# Designing a minibinder for a FeoA-like protein

The target was the ferrous iron transporter FeoA-like domain-containing protein.

Target sequence: MKMSDLAVNQQARVLAFAGGDTSYCQQLMAMGMLPNTVFTVLRVAPLGDPIEIDIRGMTLCLRKREANCFIIEAC

Starting binder sequence: GPKPVVIYIFFSPDSTPIYVTREKEISPEEDEILKDYVWDLFVELSADPDLTVEEARRRGEEAVRRLRERGIDVELRFPELPQ

Predicted complex (target, then binder):
């Protein structure tokens, strides 16, 4: 499933990157968006974009485009 | 001891900036203030299709200044994107 499918306060786990913009993916991985990492959705703007998550003790805010580069599963 | 919270703002060639914060040893009340300011900043930056790195830096520095006025020790960084 994709990150944009999640509800506020829902937990999920990163499974893999789906590809796309590799420069974004590399930076997000360097910040801790790695396979098997658990995160929680904190906020979603009224139009569904951007999405704010809590991951590894950090707050990360992503546009839907960047967020959907990750394949995730709900926990 | 306490360390500043670091806000990173990333740019892609084709996309709106993204950000991340690293939070250490601040109160839950301070954390809420920080998250509200950072959220507002990100929404504002994401809504501007003509945003330049220089303008994002200026707006980020303004947000940092306001946070410091609220007593929150914060640092802003703009790491370079890999080519």
């Amino acid at each position: 499933m994709k990150m944009s499918d999640l509800a506020v306060n829902q937990q999920a786990r990163v499974l893999a990157f789906a590809g796309g913009d590799t420069s974004y993916c590399q930076q997000l991985m360097a910040m801790g968006m790695l396979p098997n990492t658990v995160f929680t959705v904190l906020r979603v703007a009224p139009l569904g974009d951007p999405i704010e998550i809590d991951i590894r003790g950090m707050t990360l805010c992503l546009r839907k485009r960047e967020a959907n580069c990750f394949i995730i599963e709900a926990c | 001891g306490p360390k500043p919270v670091v806000i990173y703002i990333f740019f892609s060639p084709d996309s709106t900036p993204i950000y991340v914060t690293r939070e250490k040893e601040i109160s839950p009340e301070e954390d809420e203030i920080l998250k509200d300011y950072v959220w507002d900043l990100f929404v504002e930056l994401s809504a501007d299709p003509d945003l330049t790195v220089e303008e994002a830096r200026r707006r980020g520095e303004e947000a940092v200044r306001r946070l410091r006025e609220r007593g929150i020790d914060v640092e802003l960084r703009f790491p370079e994107l890999p080519q």

Every structure here was predicted, and every binding outcome was inferred from those predictions rather than measured.

## Helix 1, strand 1 and the adjoining loop

Round 1 tested S46->D in the binder's helix 1. Think of it as a neutral mutation for predicted binding. Neither the starting design nor the variant could be placed reliably on the target, so the added negative charge had no identifiable partner. The starting design remained the incumbent.

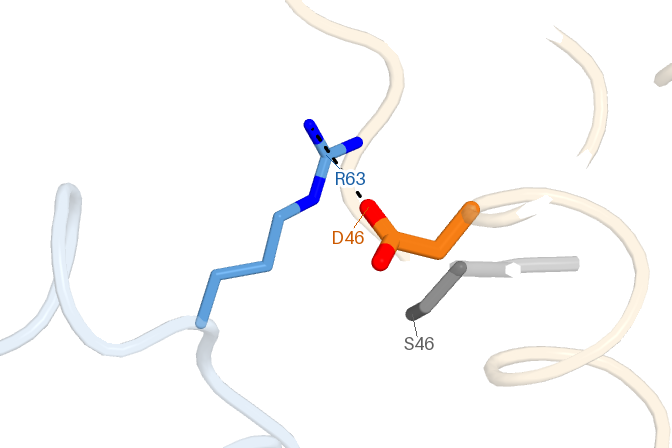
S46->D beside target R63, with the old side chain in gray, the new one in orange and the target in blue. Dashes in these pictures mark polar contacts in a single prediction; the text counts only contacts that most of the models share.

In round 2, incorporating F10->L in strand 1 left predicted affinity about the same. Leucine kept the position hydrophobic while removing the aromatic ring, but the binder still lacked a well-defined binding mode. F10 was retained.

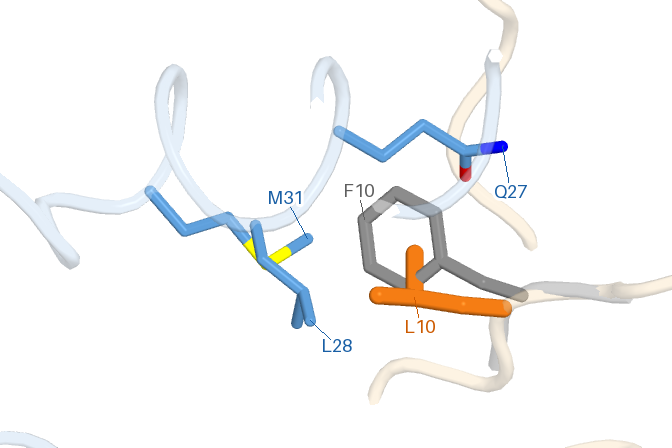
F10->L with target Q27, L28 and M31.

The S12->M variant of round 3 roughly matched the incumbent in modelled affinity. Replacing a small polar loop residue with a long nonpolar one offered more surface to bury, yet no dependable interface emerged, and the mutation was dropped.

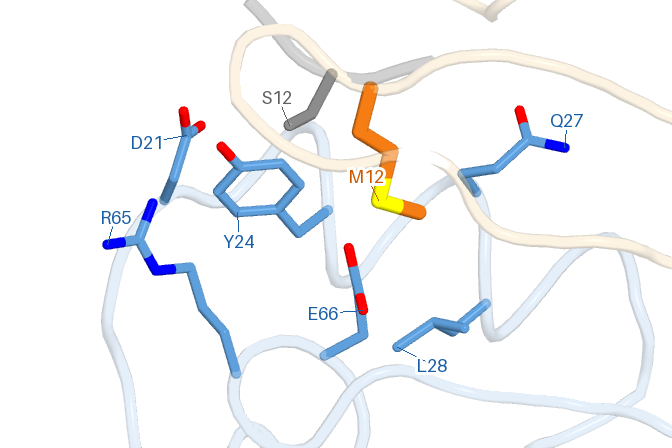
S12->M with target residues including Y24, Q27 and L28.

In round 4, V6->I/F11->Y was predicted to leave the binder about as able to bind as before. Both mutations were conservative, adding a methylene group in strand 1 and a hydroxyl in the following loop. The binder's placement stayed uncertain, and neither was kept.

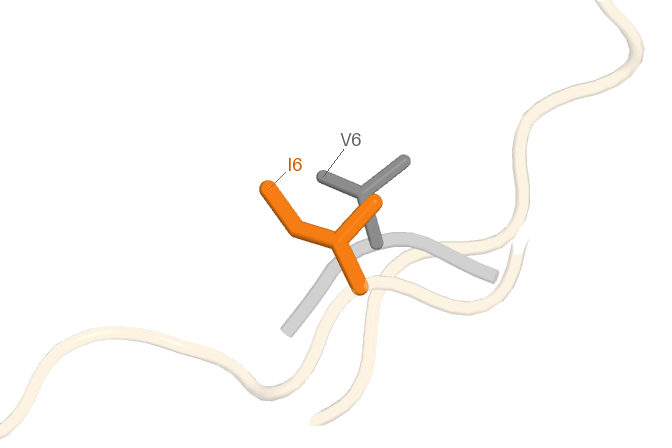
V6->I, with no target residue near enough to be drawn.

Round 5 tried W39->D in helix 1, likely a setback for predicted binding. With neither design convincingly docked, contacts could not explain the result. Trading a large aromatic ring for a small carboxylate may have removed useful packing surface or destabilized the helix. W39 stayed.

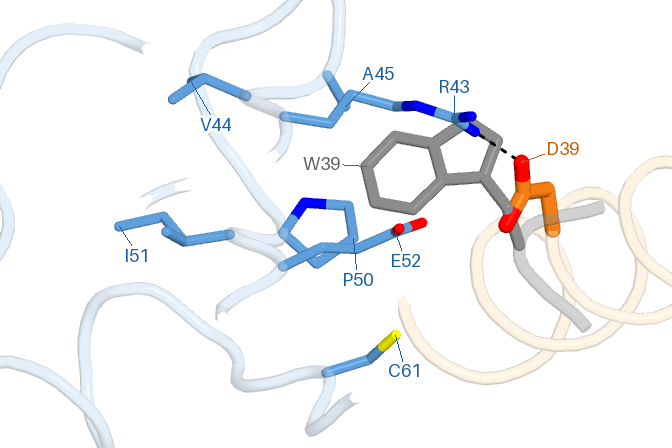
W39->D with target residues including R43, P50 and E52.

## Strand 2 and helix 1

Round 6 assessed T21->Y/S46->A. The computed verdict was a gain. For the first time, the binder took up a credible position on the target. Y21 in strand 2 lay against target M58, and A46 in helix 1 met target P50 and R63.

Aromatic rings pair well with methionine, while alanine favors helices and fits close approaches. Either effect could have helped, but the round did not separate them. Both mutations entered the new incumbent.

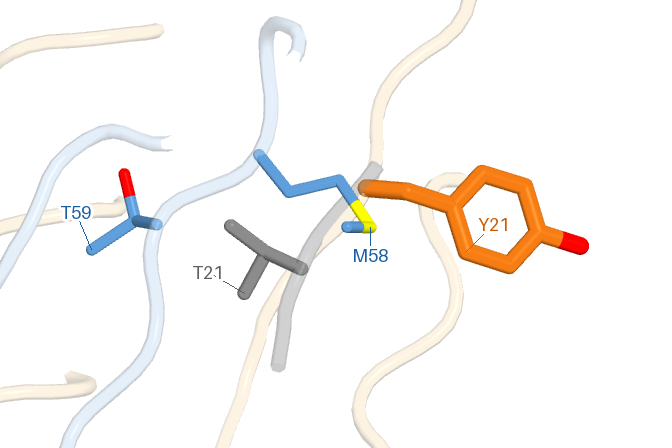
T21->Y with target M58 and T59.

Round 7 introduced Y19->E/F42->R, best thought of as a downgrade to predicted binding. In the incumbent, Y19 of strand 2 touched target M31 and L60, while F42 of helix 1 covered target P50, C61, L62 and R63. The variant no longer docked reliably. Placing charges against these largely nonpolar patches was a plausible cause, although neither mutation could be blamed individually. Both were discarded.

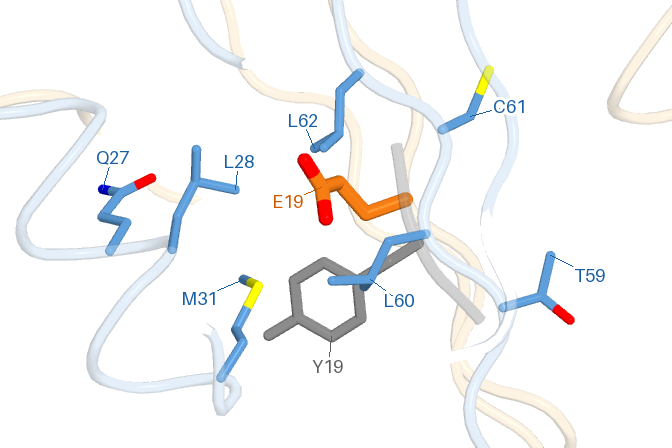
Y19->E with target residues including M31, L60 and C61.

In round 8, incorporating Y19->L boosted predicted affinity greatly. Leucine preserved the contacts with target M31 and L60 and also reached M58. Elsewhere, binder Y8 met target M31, binder V20 met target T59, and binder R22 formed a hydrogen bond to the backbone of target G57. Binder V43 and A46 drew away from target P50.

A smaller, wholly nonpolar side chain probably let strand 2 settle more snugly along the target. This variant became the incumbent.

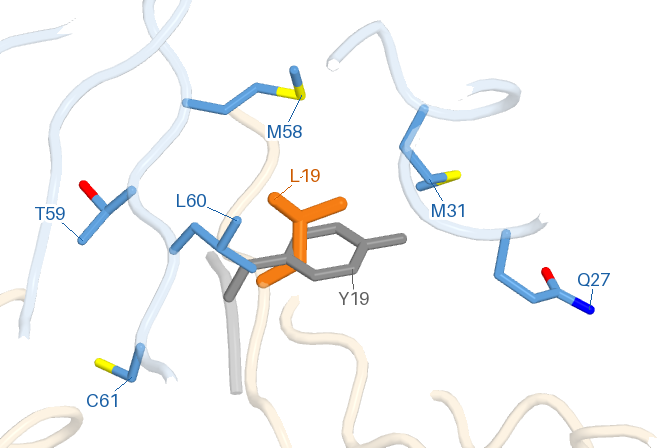
Y19->L with target residues including M31, M58 and L60.

The I18->F variant of round 9 suffered a large loss of predicted affinity. I18, in strand 2, had shared a main-chain hydrogen bond with target C61, whereas F18 only grazed target L60 and C61. Binder V43 regained target P50, but binder P17, Y21 and R22 lost their respective contacts with target E66, M58 and T59. The rigid ring apparently disturbed the seating of the strand, and I18 was retained.

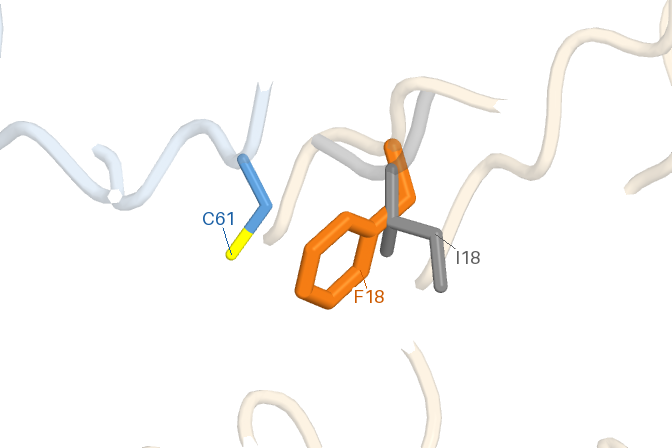
I18->F beside target C61.

## The loops

In round 10, T16->A/F78->L was predicted to leave the binder far better able to bind. T16 had made no consistent contact, but A16 nestled against target Y24 and R63. The backbone of binder P17 gained a hydrogen bond to target Y24, and binder I18 gained packing against target Y24 and Q27. In exchange, binder D14 lost a salt bridge with target R65, binder S15 lost a hydrogen bond to target E66, and binder Y8 left target M31.

The small alanine may have allowed a closer fit that outweighed those losses. Position 78, in another binder loop, had no lasting target contact before or after, though an indirect contribution could not be excluded. Both mutations were carried forward.

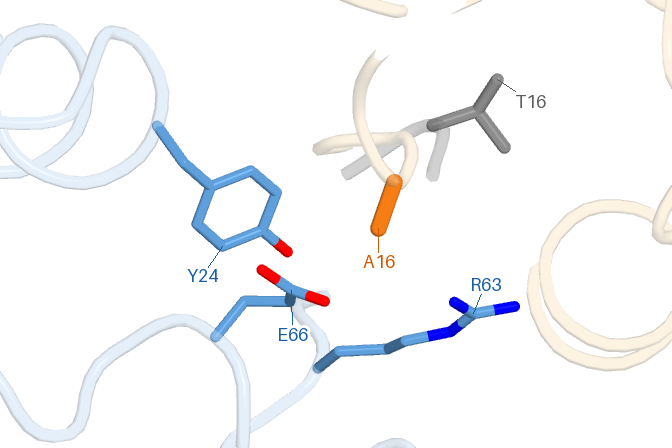
T16->A with target Y24, R63 and E66.

## Side chains of strands 1 and 2

Round 11 combined F10->Y/I18->F, likely a major setback for modelled binding. Binder F10 had contacted target Q27 and M31, while Y10 met target Y24 instead. Binder I18 had rested among target Y24, Q27, L28 and M31, but F18 left that helical patch for target R63. Binder A16 lost its packing and P17 its hydrogen bond.

New contacts from binder P17 and L19 evidently did not compensate. Round 9 cast suspicion on F18, although this pair alone could not settle the matter. The incumbent stood.

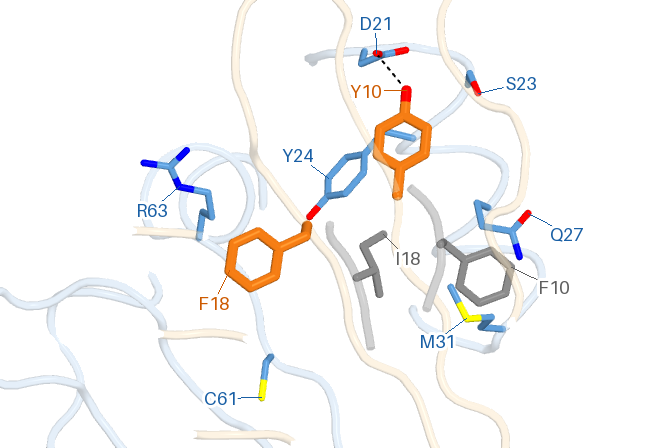
F10->Y/I18->F with target residues including Y24, Q27, M31 and R63.

Round 12 assessed F10->Y/V20->T. The computed verdict was neutral. This time Y10 kept the phenylalanine's contacts with target Q27 and M31, suggesting that the extra hydroxyl was tolerable. Binder V20 had touched target M31, M58 and L60. T20 kept only L60 but added a hydrogen bond to the backbone of target T59, perhaps offsetting the reduced packing. Binder P82 also lost its hydrogen bond to target S23. Neither mutation was adopted.

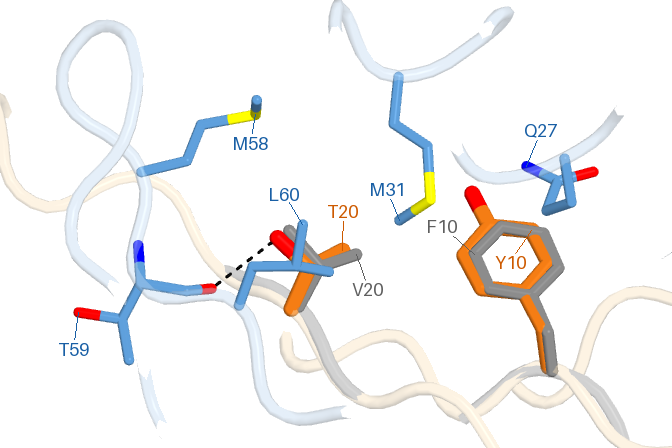
F10->Y/V20->T with target Q27, M31, M58, T59 and L60.

Round 13 applied I18->F alone to the current incumbent. Think of it as a severe downgrade to predicted binding. The ring still reached target Y24, Q27 and L28, exchanging M31 for L60. However, binder A16 and P17 lost their hold on target Y24, and binder E23 left target M58, while binder A46 gained packing against target R63.

F18 was therefore sufficient for a loss like that of round 11, and it was rejected. It seemed to make its own contacts at its neighbors' expense.

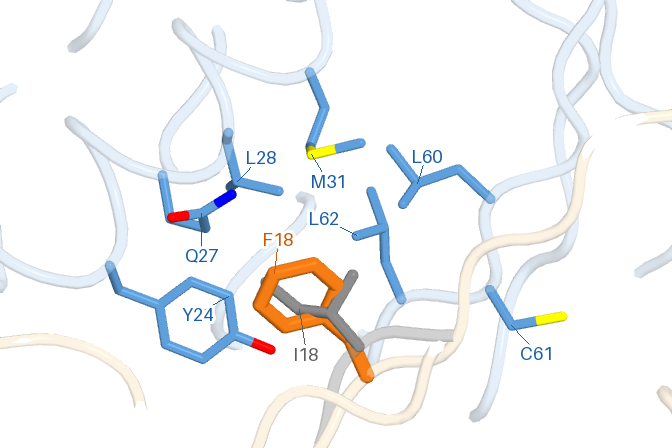
I18->F with target residues including Y24, Q27, L28, M31 and L60.

In round 14, incorporating I18->M/V20->M did not appreciably alter expected affinity. M18 preserved the isoleucine's contacts with target Y24, Q27, L28 and M31 and added L60. M20, like valine, lay against target M31, M58 and L60. Flexible methionine could presumably adapt to a space that suited phenylalanine poorly. With no clear advantage, the pair was not kept.

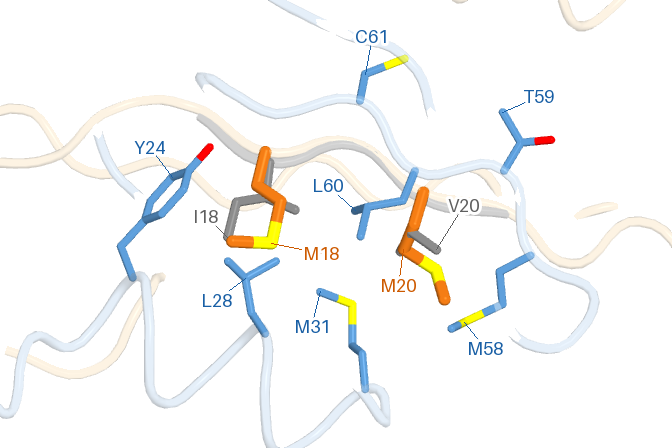
I18->M/V20->M with target residues including Y24, L28, M31, M58 and L60.

## Across the strand, helix and loop contacts

The V20->R/A46->S variant of round 15 lost predicted affinity. R20 still touched target M58 and L60 but gave up M31. S46 maintained the alanine's contacts with target P50 and R63 and added a hydrogen bond to the latter. Binder I18 and V43 gained some packing, while binder F10, K35 and P82 lost contacts with target Q27, T59 and S23, respectively.

A charge beside the target's methionines may have been costly, as may serine's weaker preference for helices. The extra hydrogen bond did not rescue the pair, which was set aside.

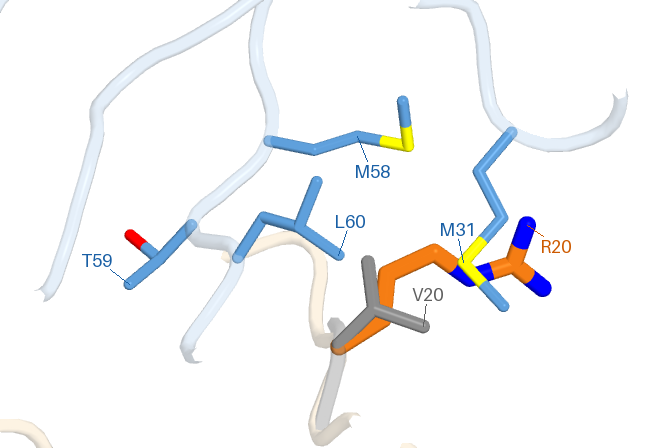
V20->R with target M31, M58, T59 and L60.

In round 16, R22->W/F42->I was expected to leave the binder much less able to bind. In strand 2, R22 had rested on target M58, whereas W22 met T59. In helix 1, I42 kept target P50 and C61 but lost L62. The whole binder shifted, gaining packing through L19 while losing the loop contacts of A16 and P17. Added bulk on the strand or a beta-branched residue in the helix could have driven the movement. The incumbent was unchanged.

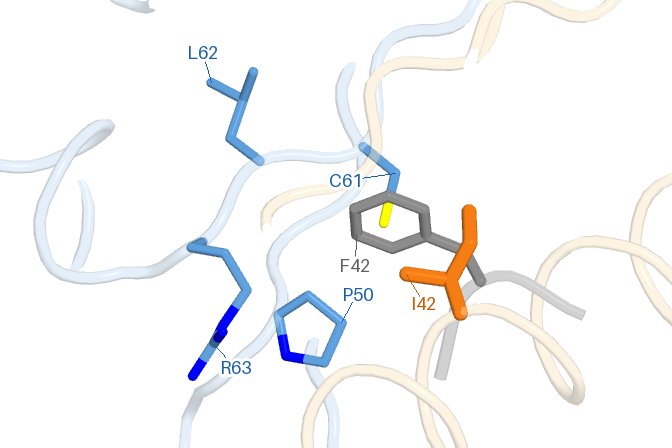
F42->I with target P50, C61, L62 and R63.

Round 17 tried A16->W/A46->W, which the prediction marked as a large setback. Binder A16 had fitted against target Y24 and R63, but W16 found no stable partner. W46 touched target P50 and R63 without the alanine's backbone hydrogen bond to R63. The binder moved, and although its S15 and P17 picked up packing, its F10 left target Q27 and its I18 left target Y24. At least one alanine site probably lacked room for tryptophan. Both alanines stayed.

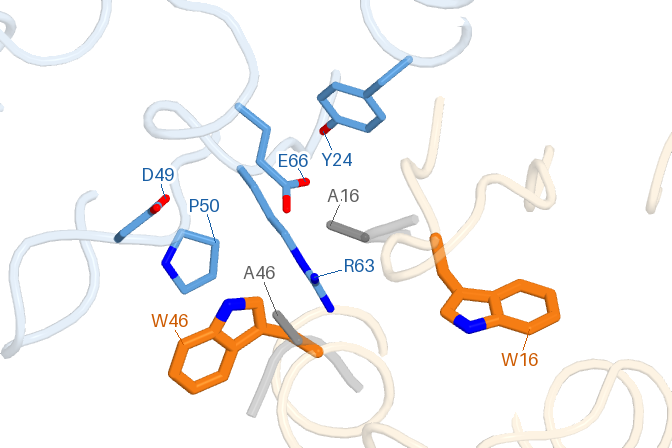
A16->W/A46->W with target residues including Y24, P50 and R63.

Round 18 assessed A16->R. The computed verdict was a heavy loss. Arginine still touched target R63 but lost Y24, and it brought a positive charge close to target R63 and R65. Binder D14 recovered its salt bridge with target R65 while approaching the like-charged E66. Binder P17 lost its hydrogen bond to target Y24, and binder I18 lost target Q27 and M31. Both repulsion and size plausibly displaced the loop, and A16 was retained.

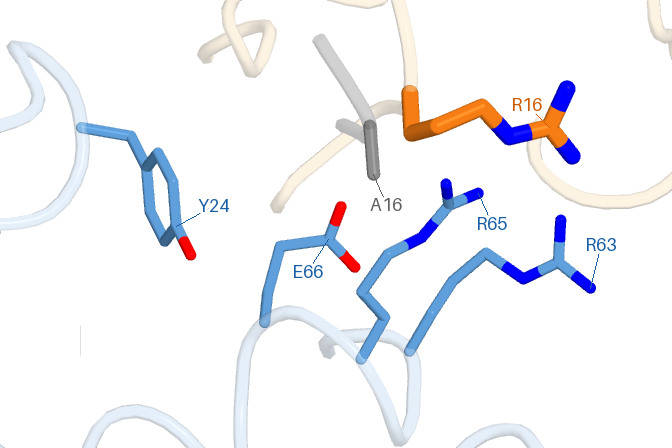
A16->R with target Y24, R63, R65 and E66.

Round 19 restored two starting residues with L19->Y/Y21->T. Think of this as a steep downgrade to predicted binding. In the incumbent, L19 and Y21 paired through backbone hydrogen bonds with target C61 and T59, respectively. In the variant, Y19 instead hydrogen-bonded to target Q27 and touched M31, while T21 made no persistent contact.

The binder shifted, gaining helix contacts through K35 and W39 but losing the packing of A16 and the hydrogen bond from P17. Lost strand pairing was a likely cause. The result agreed with round 8 but did not isolate the role of position 21, and the variant was rejected.

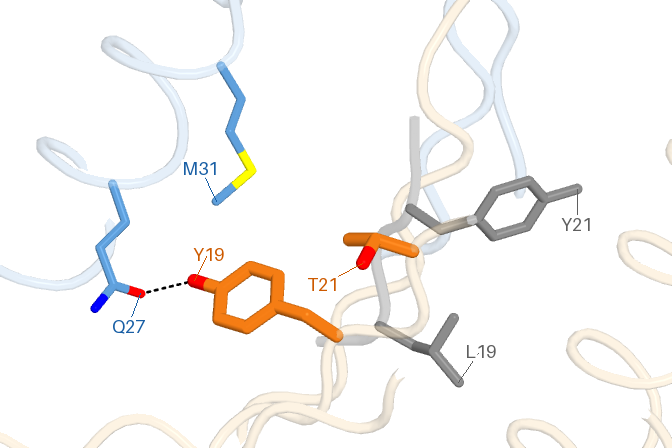
L19->Y/Y21->T with target Q27 and M31, the old binder superimposed on the new pose.

## The assembled interface

The best design overall was the incumbent from round 10, carrying T16->A/Y19->L/T21->Y/S46->A/F78->L. It was predicted to bind far better than the starting design, through a confidently modelled interface.

Final binder sequence: GPKPVVIYIFFSPDSAPILVYREKEISPEEDEILKDYVWDLFVELAADPDLTVEEARRRGEEAVRRLRERGIDVELRLPELPQ

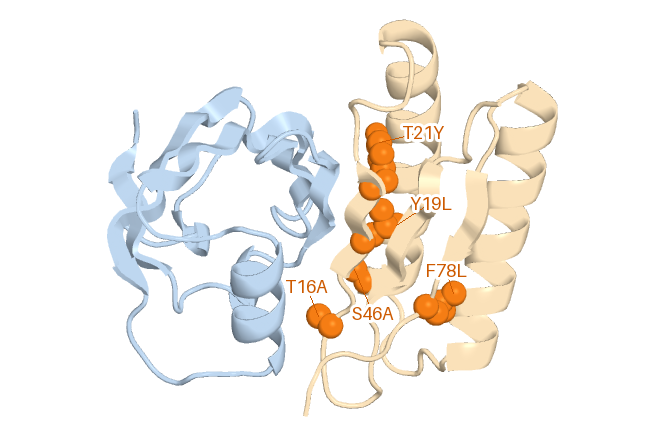
The final complex, with the target in pale blue, the binder in pale orange and side chains that differ from the start as orange spheres.

The predictions favored a binder strand paired with the target's strand edge, with the backbones of binder L19, Y21 and E23 bonded to target C61, T59 and G57. Leucine was much preferred to tyrosine at position 19, while tyrosine at 21 was supported only through paired mutations.

Beside that pairing, they favored aliphatic or flexible nonpolar side chains. Binder I18 covered target Y24, Q27, L28 and M31, and binder V20 covered target M31, M58 and L60. Methionines at both positions were tolerated, as was threonine at 20 together with tyrosine at 10, the aromatic position facing target Q27 and M31.

On helix 1, the favored design spread W39 over target R43 to A45 and P50 to E52, and F42 over target P50, C61 and L62. Binder K35 added a hydrogen bond to target T59, and binder D36 a salt bridge with target R43. Alanine suited binder positions 16 and 46, both next to target R63.

The predictions most directly disfavored phenylalanine at binder position 18, arginine at 16 and aspartate at 39. Paired mutations also cautioned against charges at 19, 20 or 42, isoleucine at 42, and tryptophan at 16, 22 or 46. Overall, they favored side chains that covered the target's nonpolar patches while leaving the strand paired and the preceding loop seated against target Y24.